Q: The target is inorganic diphosphatase: MATHATHITQGQQFFTNLDQIYADSSLVVDRAKDTKHPRIPQAVYPVDYGYLEGTTGGDGQPVDVFRGSAKNAGVVGVFLTADREKHDVEVKVLLDCTDEEIDQVRHLLKEVLKIGGLLVRRDHSLL

The starting design is a 64-residue minibinder: MRTAKIRVGDTMYTISIDDDDEDDLSDDVIAAAAAAVISILSGKSPESEEFQDAYRQFKRAFLN

Predicted structure:
Amino acid sequence: MATHATHITQGQQFFTNLDQIYADSSLVVDRAKDTKHPRIPQAVYPVDYGYLEGTTGGDGQPVDVFRGSAKNAGVVGVFLTADREKHDVEVKVLLDCTDEEIDQVRHLLKEVLKIGGLLVRRDHSLL
Amino acid sequence: MRTAKIRVGDTMYTISIDDDDEDDLSDDVIAAAAAAVISILSGKSPESEEFQDAYRQFKRAFLN
């Protein structure tokens, strides 16, 4: 009926949509924190890693998630990874991650797994 | 690691890229990733001024 006063800026739509996707799905952890990568045994997952069941990412696979230890932090950013073999960019959600855990994930992806990526941190809208 | 703030529309995003790389990652691959990122964050086509402005900022910050 009335015009709502809750004007969410257009620039936050991406992360607001991710919040809704997460709320509507179930996280399946298939690589627990401190477990080894299946192909590179010196690579140890610094946080839980899994996917959002029932979602479809850009490549038709479920959306990947790294889940850290910062309870109730929610979606704090994403890694956008470039997979050279697939010539594809994937979104990996950072859920409940501290700054230290984000850096550990970056190190895993870049230095151990040799996957290029960009980190986009979730910030408040400037409007 | 290099970090820059990229304005997309009226929203500032903090974007970091690990630029310490001994592999043959080319500027073309990084540019393609940038285009995908900006498309995702803006929801705009590459022809839009919002997209192009953000893309120029990205290139200035990360591809020189």

What is the site like?

A: Target strands supply hydrophobic Leu80, Val89, Leu118 and Val120, joined by helical Phe14 and Phe15. Polar target residues include Gln12, Arg106, Lys110 and Asp123. All structures and outcomes here are computed, not measured.

Q: With the start as our template, the best design so far, what do T14I and V37A do?

A: They bring a predicted gain, making this mutant the template. The start has no reliable placement, but now binder strand residue Ile14 pairs backbones with target Arg121 and lies against Arg121 and Asp123. Ala37, in the binder's first helix, grazes target Leu80 and Leu118. Either mutation could be responsible.

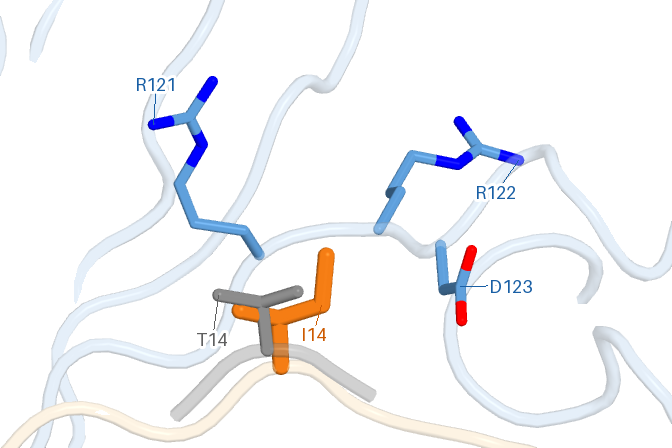
T14I beside target Arg121 and Asp123, with the old side chain gray, the new orange and target residues blue. Dashes in these pictures mark polar contacts in a single prediction; the text follows the consensus of the predictions, so the two can differ.

Q: How about K5Q and I14Y?

A: The mutant underperforms badly in silico and cannot be placed reliably. Glutamine removes the charge behind binder Lys5's salt bridge to target Asp123, and tyrosine may be too bulky beside target Arg121.

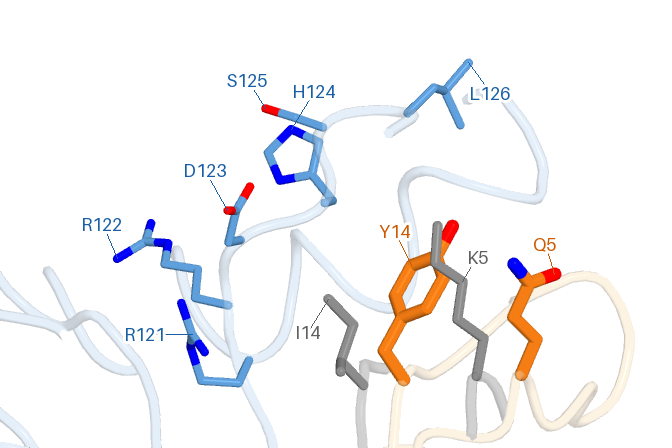
I14Y and K5Q near target Arg121 and Asp123.

Q: And I15L with I40T?

A: A large predicted loss, with no dependable pose. In the template, Ile15 touches target Val120, while Ile40 meets target Phe14, Val89 and Val91. Smaller, polar threonine probably suits that greasy patch poorly.

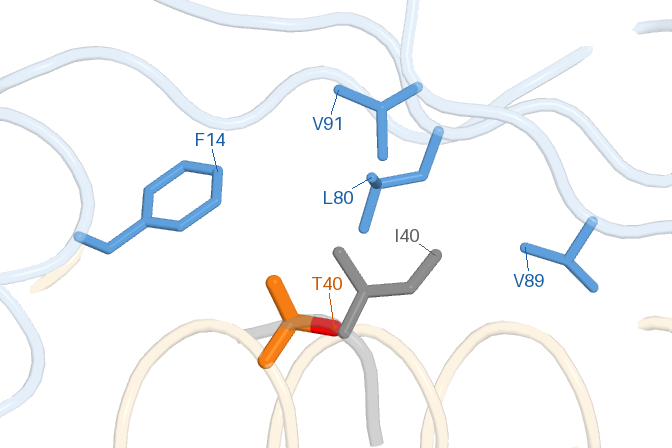
I40T with target Phe14, Leu80, Val89 and Val91.

Q: What about M12S, S16E and A32R?

A: They underperform heavily in silico, leaving the placement uncertain. Template Met12 rests on target Asp123, Ser16 pairs backbones with target Leu119, and Ala32 brushes target Arg84. An arginine there might repel Arg84, and glutamate might disturb the pairing.

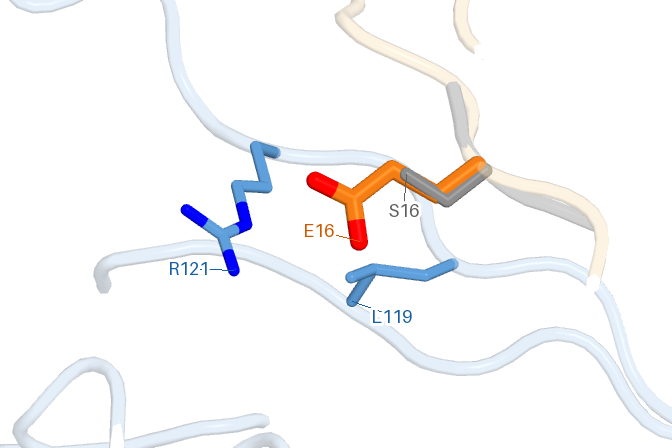
S16E beside target Leu119 and Arg121.

Q: D10N, M12W and F58L?

A: The predicted loss is large, and no convincing complex forms. Template Asp10 only skims target Gly11. Tryptophan may crowd target Asp123, or leucine may cover target Leu118 less well than Phe58 in the binder's second helix.

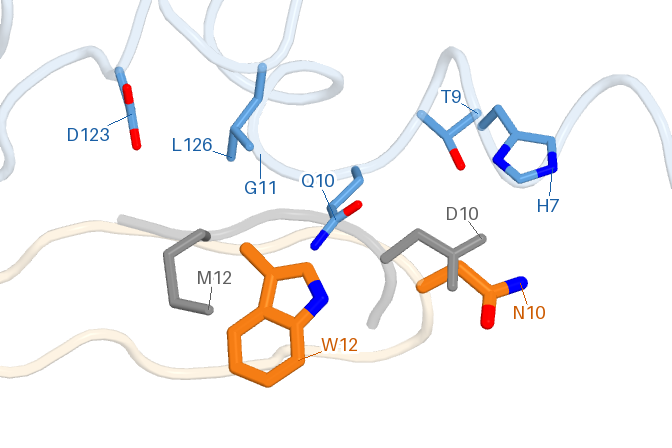
M12W and D10N near target Gly11 and Asp123.

Q: What happens with A36F and L41A?

A: A large predicted loss, without a settled pose. On the template's first helix, Ala36 meets target Val89, and Leu41 meets target Phe14 and Val120. The mutations plausibly overfill one spot and hollow out the other.

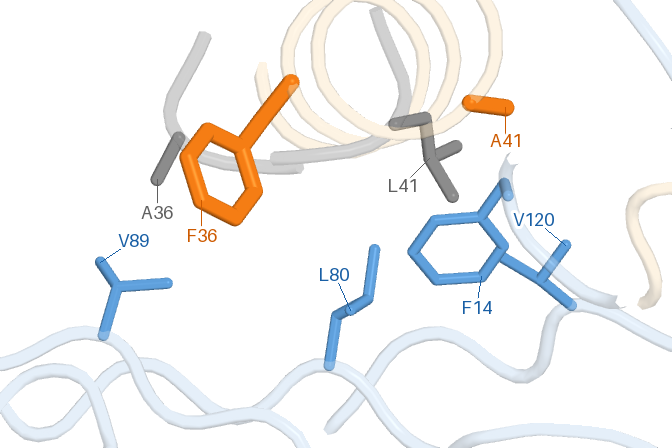
A36F and L41A with target Phe14, Val89 and Val120.

Q: And T11D with M12S?

A: This mutant far outperforms the template in silico and replaces it. Binder Thr11 hydrogen-bonds to the target backbone at Gly11, whereas Asp11 does so at Gln12 and Gln13. Binder Ser12 keeps methionine's contact with target Asp123, adds a hydrogen bond to it, and pairs backbones with Gly11. Binder Tyr13 also gains a bond to target Phe14's backbone. Short polar side chains seem to suit this edge.

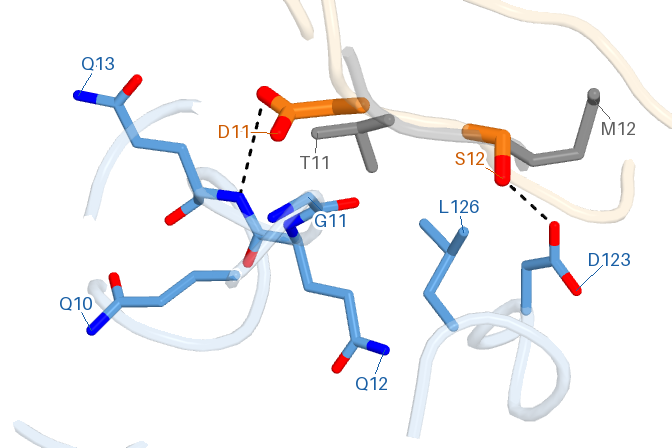
T11D and M12S beside target Gly11, Gln12, Gln13 and Asp123.

Q: How do D11E and I14L fare?

A: They give a predicted loss. Binder Glu11 keeps the bond to target Gln13's backbone but not Gln12's, perhaps because it is too long. Binder Leu14 retains isoleucine's contacts, while Ser12 lets go of target Asp123.

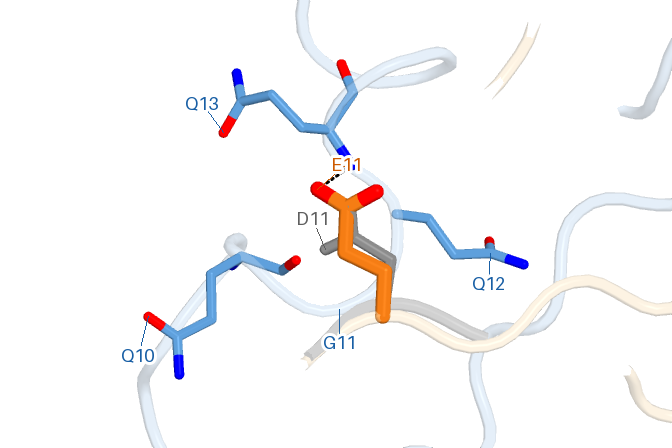
D11E alongside target Gln10 through Gln13.

Q: What about K5R, A33I and A34G?

A: A predicted gain, and all three carry forward. Binder Arg5 keeps the salt bridge to target Asp123 and adds a hydrogen bond to Ser125. Where binder Ala33 grazes target Leu118, Ile33 settles against it and Ala82, plausibly burying more hydrophobic surface. Position 34 makes no lasting contact either way. Elsewhere, binder Asp18 gains a salt bridge to target Lys110.

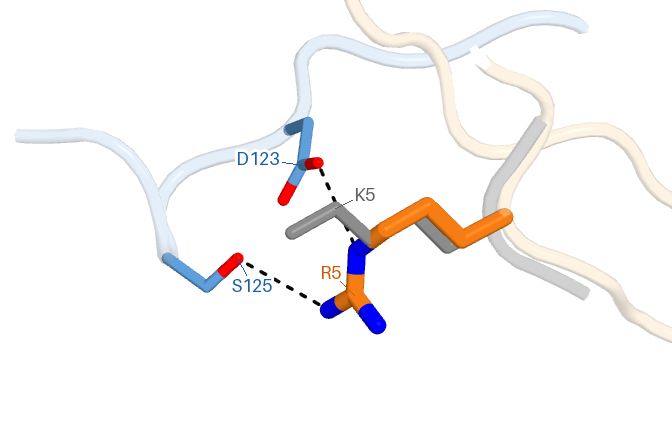
K5R with target Asp123 and Ser125.

Q: Y13F and L41M?

A: The mutant underperforms severely in silico. Binder Tyr13 touches target Gln12, Phe14, Phe15 and Val120 and hydrogen-bonds to Phe14's backbone, whereas phenylalanine touches only Gly11 and Val120. Binder Met41 keeps leucine's partners, so the missing hydroxyl is the likelier cause.

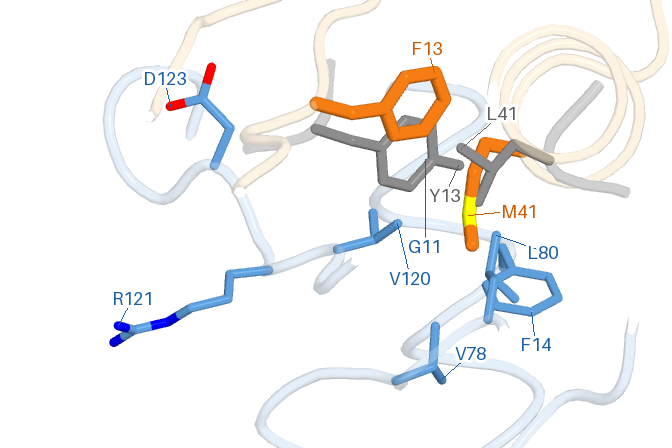
Y13F and L41M near target Gly11, Phe14 and Val120.

Q: And E22Y, I33V and L41F?

A: A large predicted loss, with no trustworthy placement. Template loop residue Glu22 has no steady partner. Valine may reach target Ala82 and Leu118 less well, and phenylalanine may crowd target Phe14 and Val120.

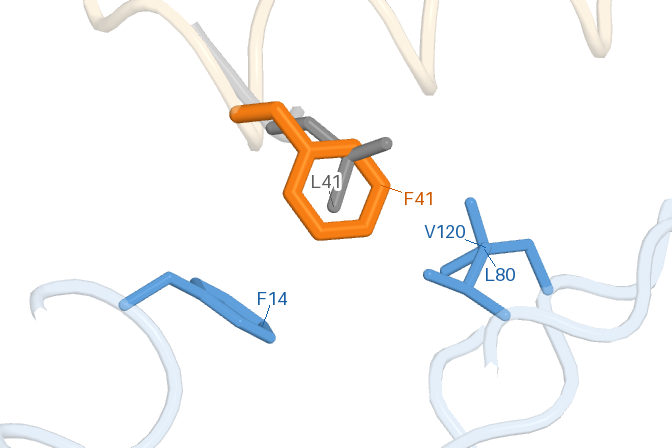
L41F with target Phe14, Leu80 and Val120.

Q: What do I15A and D19I do?

A: They underperform by a wide margin in silico, and the pose becomes uncertain. Alanine removes most of the side chain covering target Leu118 and Val120, which may matter more than binder Asp19's faint contact with target Lys110.

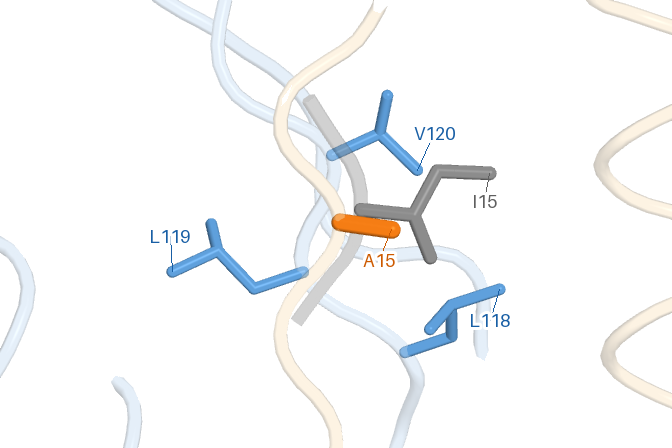
I15A beside target Leu118, Leu119 and Val120.

Q: How about R5K, G34A and A37V?

A: These reversions bring a predicted loss. Binder Lys5 keeps the bridge to target Asp123 but misses Ser125, and position 34 still has no steady partner. Binder Val37 adds contact with target Leu80, yet Ile33 leaves target Ala82 and Leu118, suggesting a shifted helix.

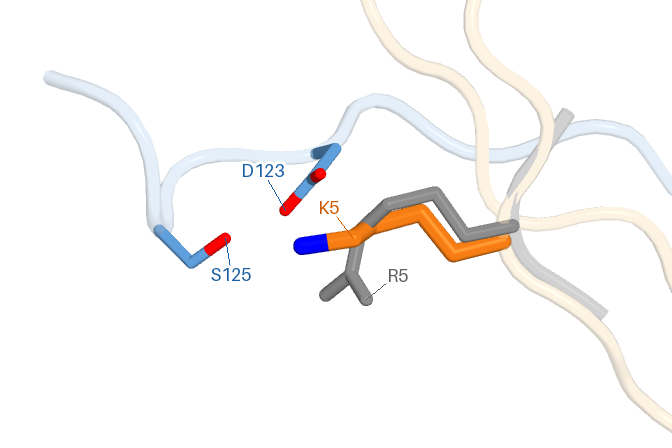
R5K with target Asp123 and Ser125.

Q: D10E and Y13M?

A: The predicted loss is large, and no reliable pose remains. Template Asp10 merely brushes target Gln10 and Gly11, so suspicion falls on removing tyrosine's ring and hydroxyl from beside target Phe14.

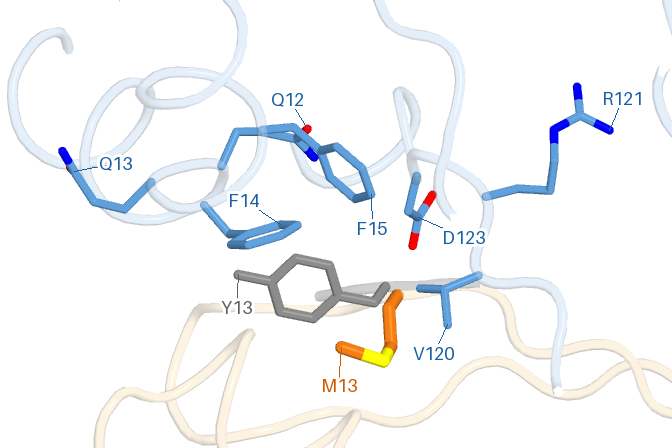
Y13M among target Gln12, Phe14, Phe15 and Val120.

Q: What about R5L, Y13F and D18E?

A: This mutant greatly underperforms in silico, without a clear placement. It removes both the charge facing target Asp123 and the tyrosine hydroxyl. Glutamate may also misalign the salt bridges that binder Asp18 makes with target Arg106 and Lys110.

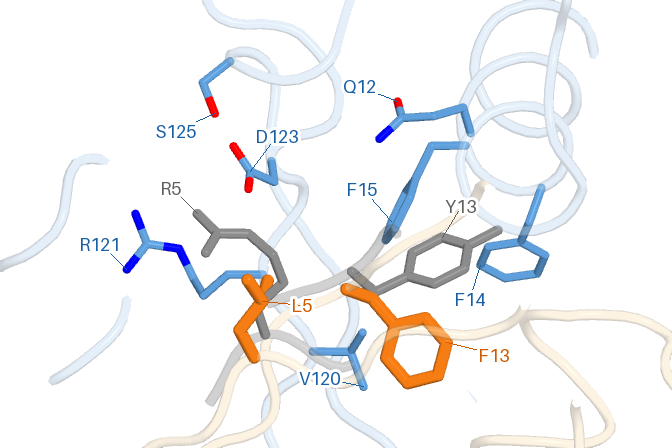
Y13F and R5L near target Phe14, Val120 and Asp123.

Q: And I14T with L25M?

A: The mutant outperforms the template in silico, and both mutations stay. Binder loop residue Met25 reaches target Gly116 and Gly117, whereas Leu25 has no steady contact, and binder Ile33 adds target Thr81 and Gly117. Binder Thr14 sheds isoleucine's packing but still pairs backbones with target Arg121, suggesting that packing is dispensable here.

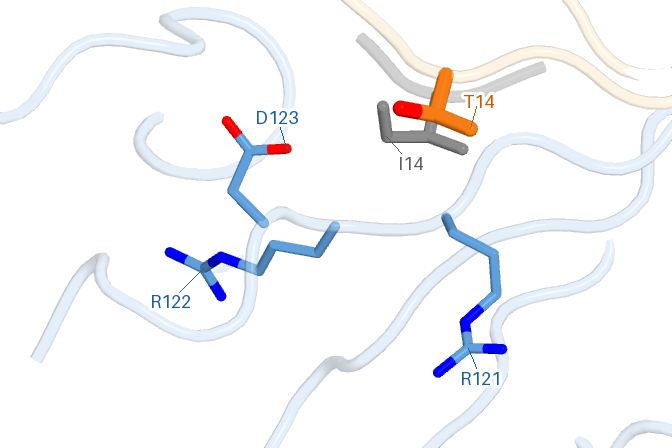
I14T beside target Arg121, Arg122 and Asp123.

Q: Which design is best overall?

A: That mutant, a large predicted gain over the start, with a confidently modelled interface. It carries K5R, T11D, M12S, L25M, A33I, A34G and V37A: MRTARIRVGDDSYTISIDDDDEDDMSDDVIAAIGAAAISILSGKSPESEEFQDAYRQFKRAFLN

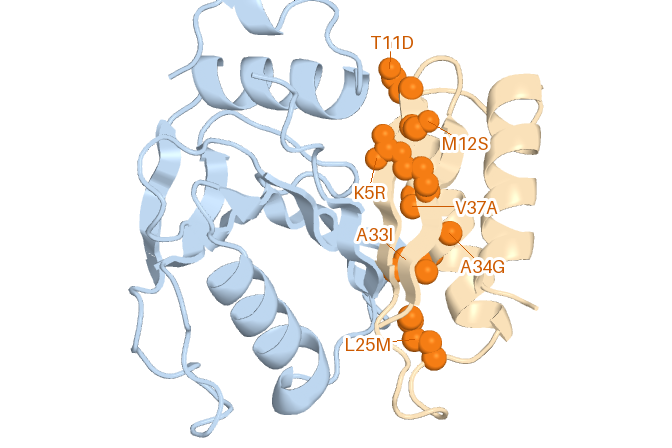
The final complex, target pale blue and binder pale orange, with side chains that differ from the start as orange spheres.

Q: What does this target want from a binder?

A: The predictions favor a binder strand whose positions 14 and 16 pair backbones with target Arg121 and Leu119. Along it, they favor short polar Asp11 and Ser12, Tyr13 with its ring and hydroxyl against target Phe14, and hydrophobic Ile15.

On the binder's helix, they favor aliphatic Ile33, Ile40 and Leu41 over the hydrophobic patch, with small alanines at 36 and 37. Binder Met25 and Phe58 extend the packing. At the edges, binder Arg5 complements target Asp123, while binder Asp18, Asp21 and Asp24 meet target Lys110.

Because the mutations come in groups, individual preferences are inferred. The predictions argue against replacing binder Tyr13, lengthening Asp11, removing the positive charge at 5, shrinking the hydrophobic residues at 15, 40 or 41, and putting aromatic bulk at 36 or 41.